Biochemist: The target is a bacterial GIY-YIG domain-containing protein, or possibly one domain of it, and the binder is a 93-residue minibinder.

Target: MDKSAIKKAYKHTKQPMGVYRIRNSQNDKVFIGFATDLPARFNRHKAELKFGSHRNSELQGIWNSFGESAFEFEILDVLDHEKNTQASPVEELHVLAEMWFQKLKKTGDSIVYLKNG

Starting binder: MDDDEDDGDGLREMILLRAEIFKRLNRVYRKNVDFLSKAEREFYRFSYSRLEKLFDSFDPKNAGKQLRKAEIIADLIIRAIRRIAERRKRERR

The two are predicted to dock like this:
């Protein structure tokens, strides 16, 4: 009887937050970002790039040149923020994203850090 | 106003925090390393190195910010290792 109620109590929706990479398969250009809502951030990027209104002119230019099919949006790391920490989710995301950015700089690819996530 | 109490408190706190962080990291890593992939172990090693550099570059003028950053990095690493290991224990049973 109570097993269904226990499983329903664990069904709370949290949008995944974390660090991600936008990569063009046709060149070595990589963009690193973070978001408190990764699916929403990916959708926003795609919408802005599709309409030609993206704030990052370099990303917009490459998108216009190569088209959507050349791009891959990949989650690099998911942050499970705990309420009992003193650090805010954004603060933790900044630290985590910086760690990923520094780690990936060693690959030789041209890497751009999207400071607004 | 005139706080000249920048004595040994920041340095003492750094020494204690450094010891606690690396002791805890080593313990958590040793217990769980068999559940980590090669890439995850490499990320741990990289993160460990960044912590060492942070403590090696300790500046009393920025003690609060440096120690807070060290705590965040350590907590992120420990939580990540535990979560990965817990998930893979359930998968490998």
């Amino acid at each position: 009887m109570d097993k269904s109620a226990i499983k329903k109590a664990y069904k709370h929706t949290k949008q995944p937050m974390g660090v991600y990479r936008i990569r063009n398969s046709q060149n070595d250009k990589v963009f690193i970002g973070f978001a408190t809502d990764l699916p929403a951030r990916f959708n926003r990027h795609k919408a802005e790039l599709k309409f030609g209104s993206h704030r990052n002119s370099e990303l917009q230019g490459i998108w216009n040149s190569f088209g959507e099919s050349a791009f891959e949006f990949e989650i690099l790391d998911v942050l499970d923020h705990e309420k009992n920490t003193q650090a805010s989710p954004v603060e933790e995301l900044h630290v985590l994203a910086e760690m990923w950015f520094q780690k990936l700089k060693k690959t030789g690819d041209s890497i751009v850090y999207l400071k607004n996530g | 106003m005139d706080d000249d109490e920048d004595d040994g408190d920041g340095l003492r706190e750094m020494i204690l925090l450094r010891a606690e962080i690396f002791k805890r990291l080593n313990r958590v890593y040793r217990k769980n390393v068999d559940f980590l992939s090669k890439a995850e172990r490499e990320f741990y090693r990289f993160s460990y190195s960044r912590l060492e550099k942070l403590f090696d570059s300790f500046d009393p003028k920025n003690a609060g910010k440096q120690l807070r950053k060290a705590e965040i990095i350590a907590d992120l690493i420990i939580r990540a290792i535990r979560r990965i290991a817990e998930r893979r224990k359930r998968e490998r049973r």

Where is the site?

Structural biologist: It centers on the target's helical stretch from E91 to K106, along with strand residues D77 and V78 and loop residues including D80, E82 and A87. Acidic side chains cluster toward one end, hydrophobic V95, L96, M99 and W100 occupy the middle, and lysines mark the other end. The binder faces it with helices 2 and 3. Every effect here comes from a model's assessment of a predicted interface, so structures and outcomes alike are computed rather than measured.

Biochemist: What does R79→K/R83→N do to the starting binder?

Structural biologist: It gives a predicted loss. In helix 3, R79 lies against target E82 and forms salt bridges with E82 and E92. Lysine keeps the E92 bridge and hydrogen bonds to the backbone of target D80, but lets go of E82. R83 only grazes D80, and asparagine makes no lasting contact. Binder F43 and L76 also lose some packing. Either mutation could be responsible.

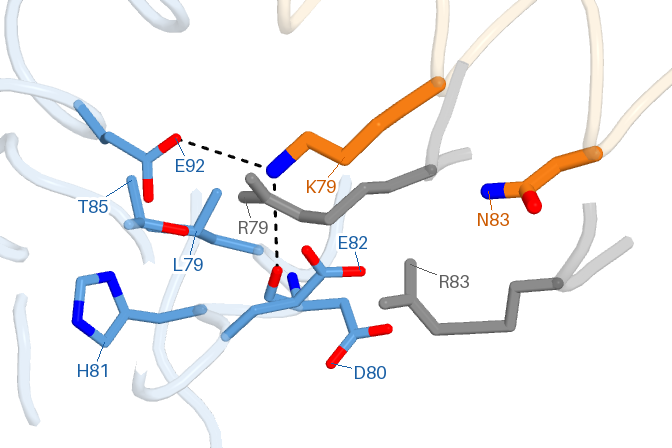
R79→K/R83→N near target D80, E82 and E92, with old side chains in gray, new ones in orange and target residues in blue. Dashes in these pictures mark polar contacts in a single prediction; the discussion ignores those that don't recur across predictions.

Biochemist: How about F43→L/R68→E?

Structural biologist: Predicted binding is much weaker, and the binder has no reliable placement. F43, in helix 2, originally rests on target M99, W100 and K103. R68, in helix 3, pairs with target E91 and hydrogen bonds to the backbone of Q86. Putting glutamate opposite E91 plausibly turns attraction into repulsion, though this variant cannot separate the mutations.

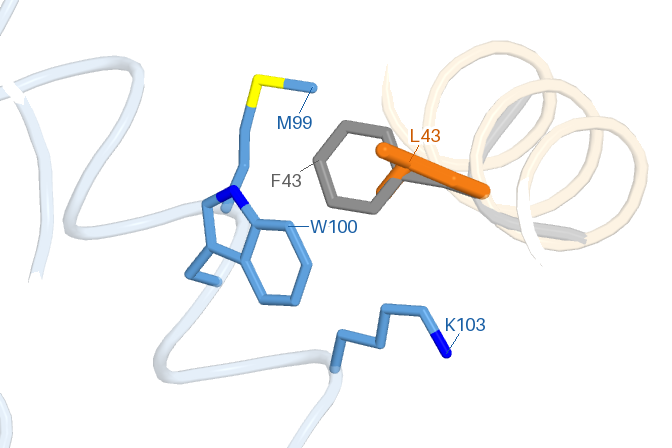
F43→L beside target M99, W100 and K103, with the variant overlaid on the earlier pose.

Biochemist: And I72→K?

Structural biologist: That ranks far lower, with no dependable model of the complex. I72 sits in helix 3 against target A87, E92 and V95. Despite the nearby glutamate, this seems to be a spot for compact hydrophobic packing, where a lysine charge would be costly to bury.

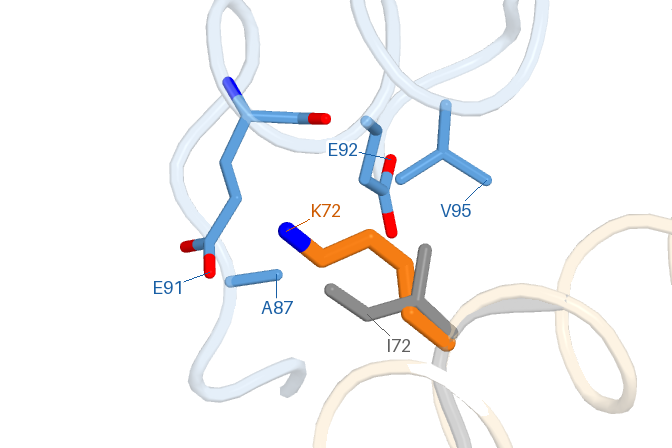
I72→K among target A87, E91, E92 and V95, superimposed on the earlier pose.

Biochemist: What happens with R83→E?

Structural biologist: It is computed to be strongly unfavorable, and the docking becomes uncertain. R83 only brushes target D80, so lost contact explains little. More likely, a negative charge is repelled by this acidic loop, which shows how even a peripheral position can matter.

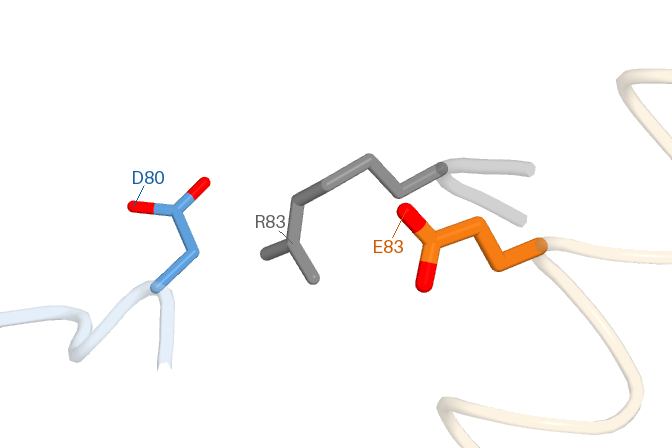
R83→E next to target D80.

Biochemist: What about R79→V?

Structural biologist: A large predicted loss follows, without a trustworthy pose. Valine is short, uncharged and a poor helix former, and it cannot replace the arginine's salt bridges to target E82 and E92. The starting design appears to depend on a polar link to this patch.

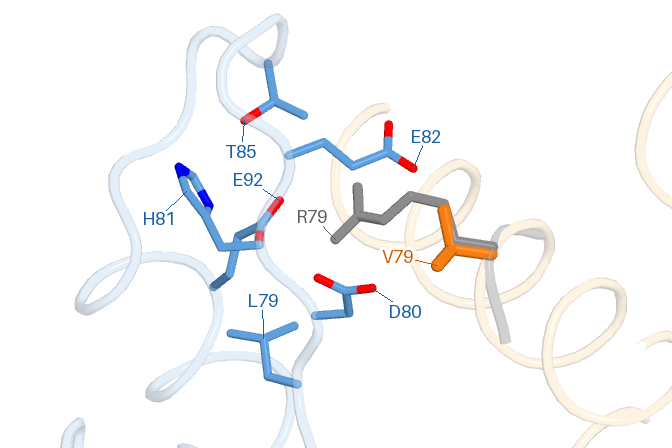
R79→V near target D80, E82 and E92, overlaid on the earlier pose.

Biochemist: How does R50→K fare?

Structural biologist: It ranks lower. From helix 2, R50 forms a salt bridge with target E98, whereas lysine merely skims target Q102. The charge is unchanged, so the difference probably lies in arginine's longer reach and broader tip.

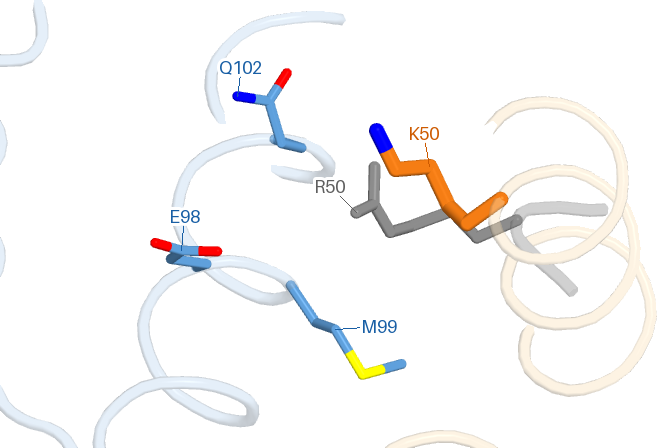
R50→K alongside target E98, M99 and Q102.

Biochemist: And F43→L/R79→M?

Structural biologist: Predicted binding is far weaker, with no settled arrangement of the chains. Leucine shrinks the side chain facing target M99, W100 and K103. Methionine has length but no charge for target E82 and E92. The result with valine makes position 79 a suspect, though the pair doesn't isolate it.

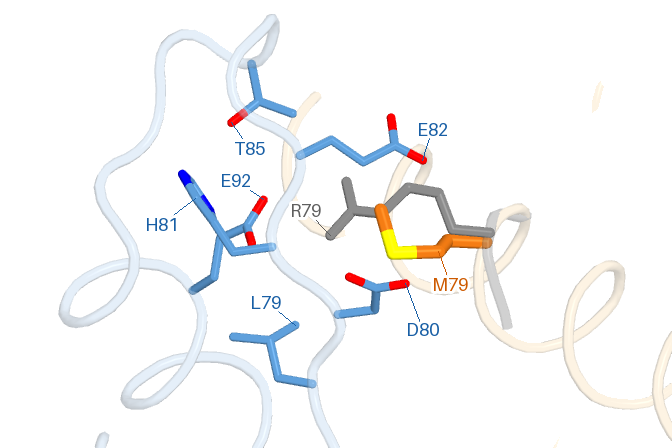
R79→M near target D80, E82 and E92, with the variant placed on the earlier pose.

Biochemist: What comes of F43→I/K69→M?

Structural biologist: The pair is computed to be very unfavorable, and the binder's position is unresolved. K69, in helix 3, forms a salt bridge with target E98 that methionine cannot make. Isoleucine replaces the flat F43 ring with a side chain that branches close to the backbone and may fit less well. The loss could come from either or both.

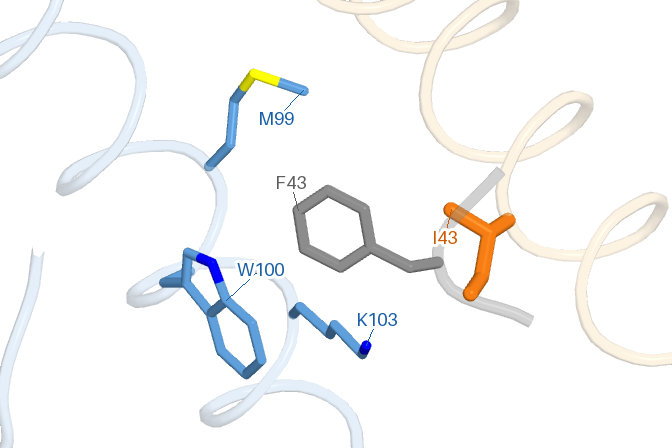
F43→I facing target M99, W100 and K103.

Biochemist: What is the result for F46→Y/L76→G?

Structural biologist: This variant ranks much lower and yields no convincing complex. F46, in helix 2, lies against target Q102, K103 and K106, and tyrosine adds a hydroxyl there. L76, in helix 3, covers target E92, V95 and L96; glycine removes that side chain and tends to loosen helices. Both are plausible causes, and the starting design remains the running best.

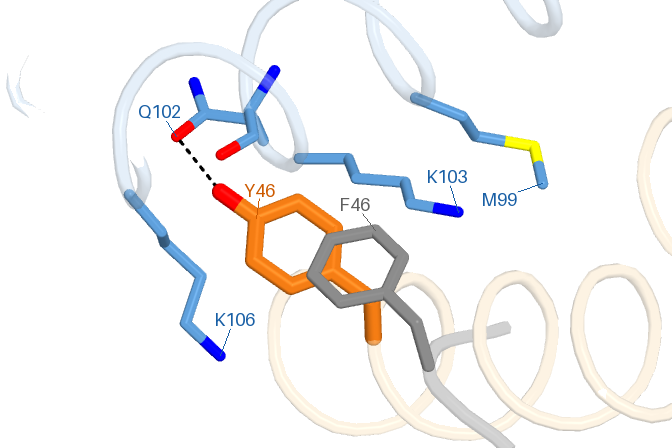
F46→Y beside target M99, Q102, K103 and K106.

Biochemist: How about I73→L?

Structural biologist: That brings a predicted gain and becomes the running best. In helix 3, I73 touches target M99, while leucine reaches target V95. Leucine branches farther from the backbone and favors helices, so it may settle better on this hydrophobic surface. The gain comes even though binder R50 loses its salt bridge to target E98.

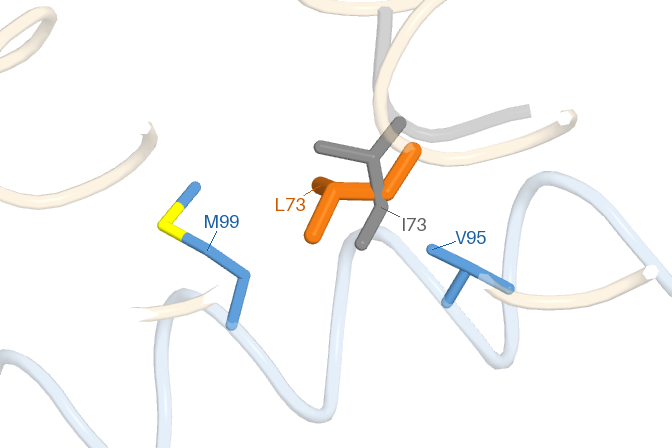
I73→L next to target V95 and M99.

Biochemist: With that carried forward, what does F46→L do?

Structural biologist: Predicted binding weakens sharply, and no pose can be trusted. In the running best, F46 spans target M99, Q102, K103 and K106. Long side chains like these offer carbon surfaces for a ring to lie on, and leucine is probably too small to cover them.

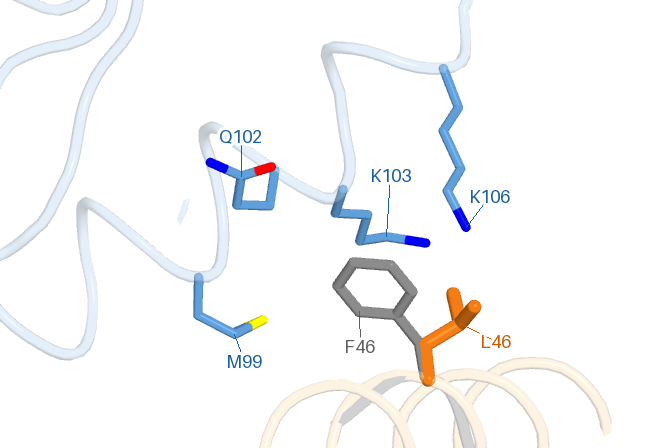
F46→L among target M99, Q102, K103 and K106, superimposed on the earlier pose.

Biochemist: And F46→Y by itself?

Structural biologist: It produces a large predicted loss. Tyrosine retains contact with target K106 but gives up M99, Q102 and K103. Its hydroxyl may not fit, pushing the ring out of place. Taken with the leucine result, this suggests the position needs both the size and the nonpolar edge of phenylalanine.

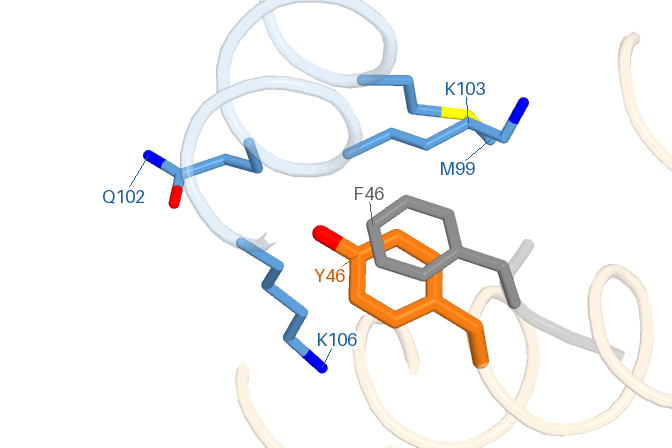
F46→Y with target M99, Q102, K103 and K106.

Biochemist: What about R50→Y/L76→H?

Structural biologist: The variant ranks higher and takes over as the running best. R50 by now just rests on target Q102, while tyrosine covers both Q102 and M99. L76 lies on target E92 and V95, whereas histidine sits against D77 and L96 and hydrogen bonds to D77. That suits a border between hydrophobic helix and acidic strand.

Elsewhere, binder K69 gains packing on target V95. Binder D75 is no longer close to the like-charged target E92, and binder R79 loses its bridge to that residue. Broader packing, the hydrogen bond and reduced repulsion could all contribute, so neither mutation gets sole credit.

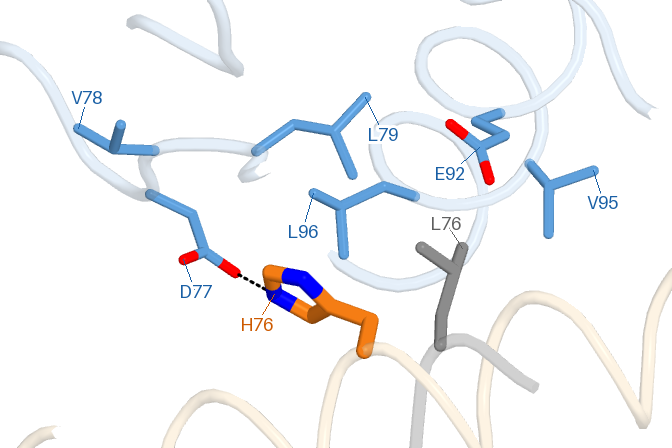
L76→H amid target D77, E92, V95 and L96.

Biochemist: On that background, how does S47→M do?

Structural biologist: The ranking is essentially unchanged, so serine stays. Both side chains touch target M99 from helix 2, and binder F46 loses contact with target Q102 in the variant. The extra bulk seems to find no new surface.

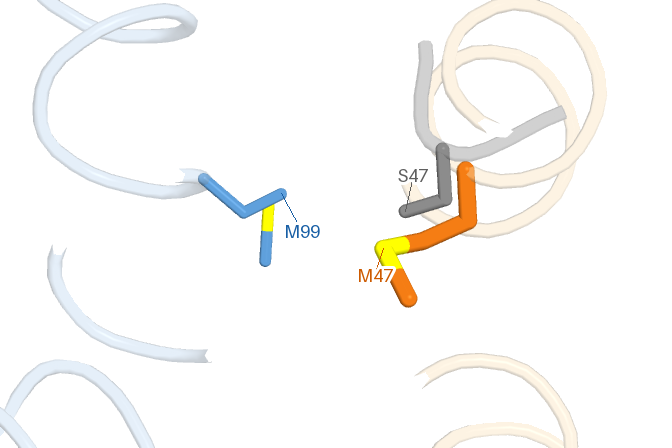
S47→M beside target M99.

Biochemist: And F43→L/R79→S?

Structural biologist: The pair is computed to be about neutral and isn't kept. Leucine holds target W100 and K103 but loses M99. R79 in the running best pairs with target E82 and hydrogen bonds to the backbone of D80; serine gives up E82 but still hydrogen bonds to D80. Binder H76 also picks up target L79. Position 79 may be more forgiving now that H76 attaches nearby, and serine can make a polar contact that valine and methionine cannot.

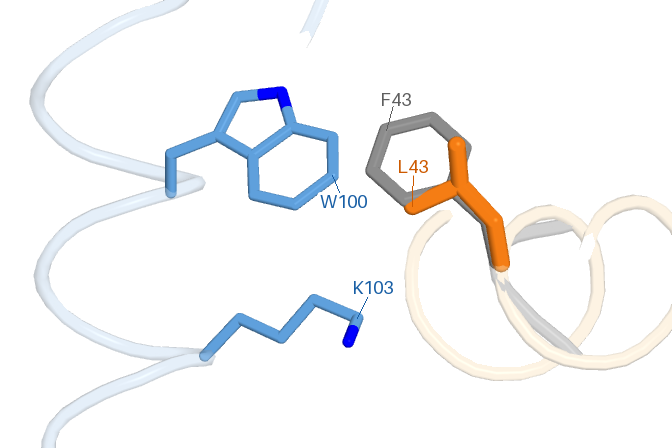
F43→L near target W100 and K103, with the old binder overlaid on the new pose.

Biochemist: What does F43→L/D75→N give?

Structural biologist: Predicted binding stays about level, and the running best stands. Leucine again contacts target W100 and K103 without M99. At position 75 in helix 3, neither side chain makes a persistent target contact. With D75 already clear of target E92, there is presumably little repulsion left to relieve.

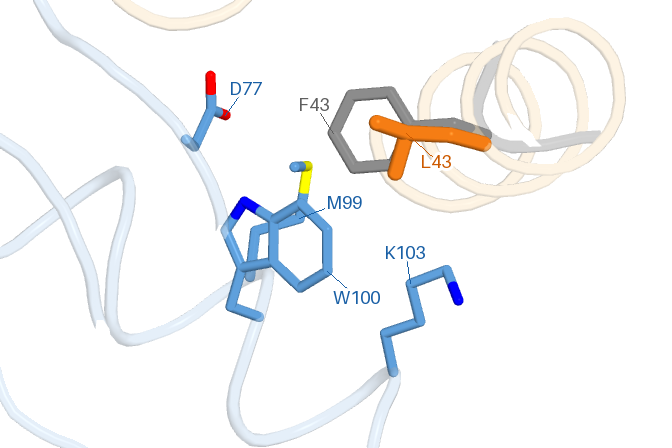
F43→L with target D77, M99, W100 and K103.

Biochemist: How does L73→Q fare?

Structural biologist: It ranks far lower. Leucine now spans target V95 and M99, but glutamine keeps only M99. The binder shifts, with its F46 leaving target Q102 and its K69 leaving V95. A polar amide probably suits this hydrophobic center poorly, and the disturbance spreads to both helices.

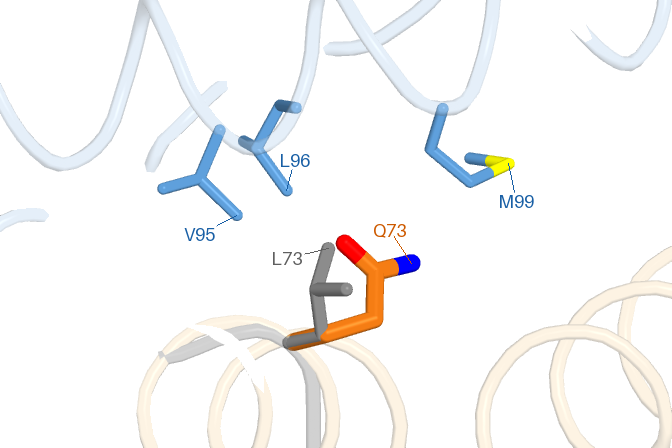
L73→Q near target V95, L96 and M99.

Biochemist: Which design is best overall?

Structural biologist: The one carrying R50→Y/I73→L/L76→H. It ranks far higher than the start, and its interface is predicted with confidence.

Final binder: MDDDEDDGDGLREMILLRAEIFKRLNRVYRKNVDFLSKAEREFYRFSYSYLEKLFDSFDPKNAGKQLRKAEILADHIIRAIRRIAERRKRERR

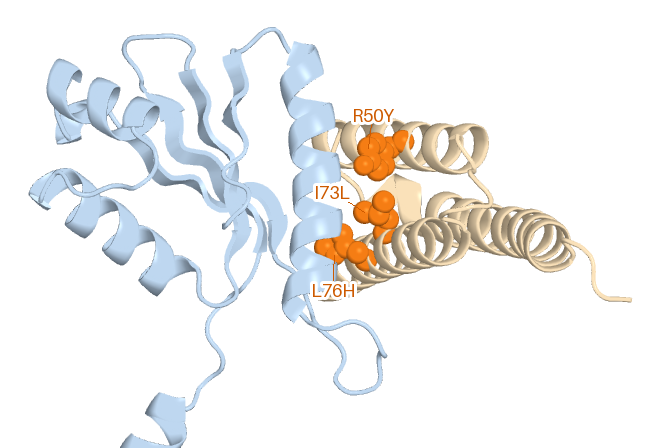
The whole final complex, with the target in pale blue, the binder in pale orange and side chains that differ from the start as orange spheres.

Biochemist: So what does this target want from a binder?

Structural biologist: The predictions favor a hydrophobic center around target V95 and M99, covered by binder I72 and L73, with phenylalanine at 46 extending over target Q102, K103 and K106. Tyrosine at 50 and histidine at 76 are favored as a pair, adding ring packing and a hydrogen bond to target D77. Position 43 faces target W100 and accepts leucine as well as phenylalanine in the improved background, though leucine appears only alongside other mutations.

Around that center, the predictions favor positive side chains opposite the target's acids: binder R68 with E91, K69 with E98, R79 with E82 and R83 with D80. Support for 68 and 69 comes from paired mutations, and 79 tolerates serine in one improved variant. Bulk at 47 and neutralizing 75 show no predicted benefit.

The changes to avoid, by these predictions, are lysine at 72, glutamine at 73, leucine or tyrosine at 46, greasy side chains at 79, and negative charge facing the target's acidic loop.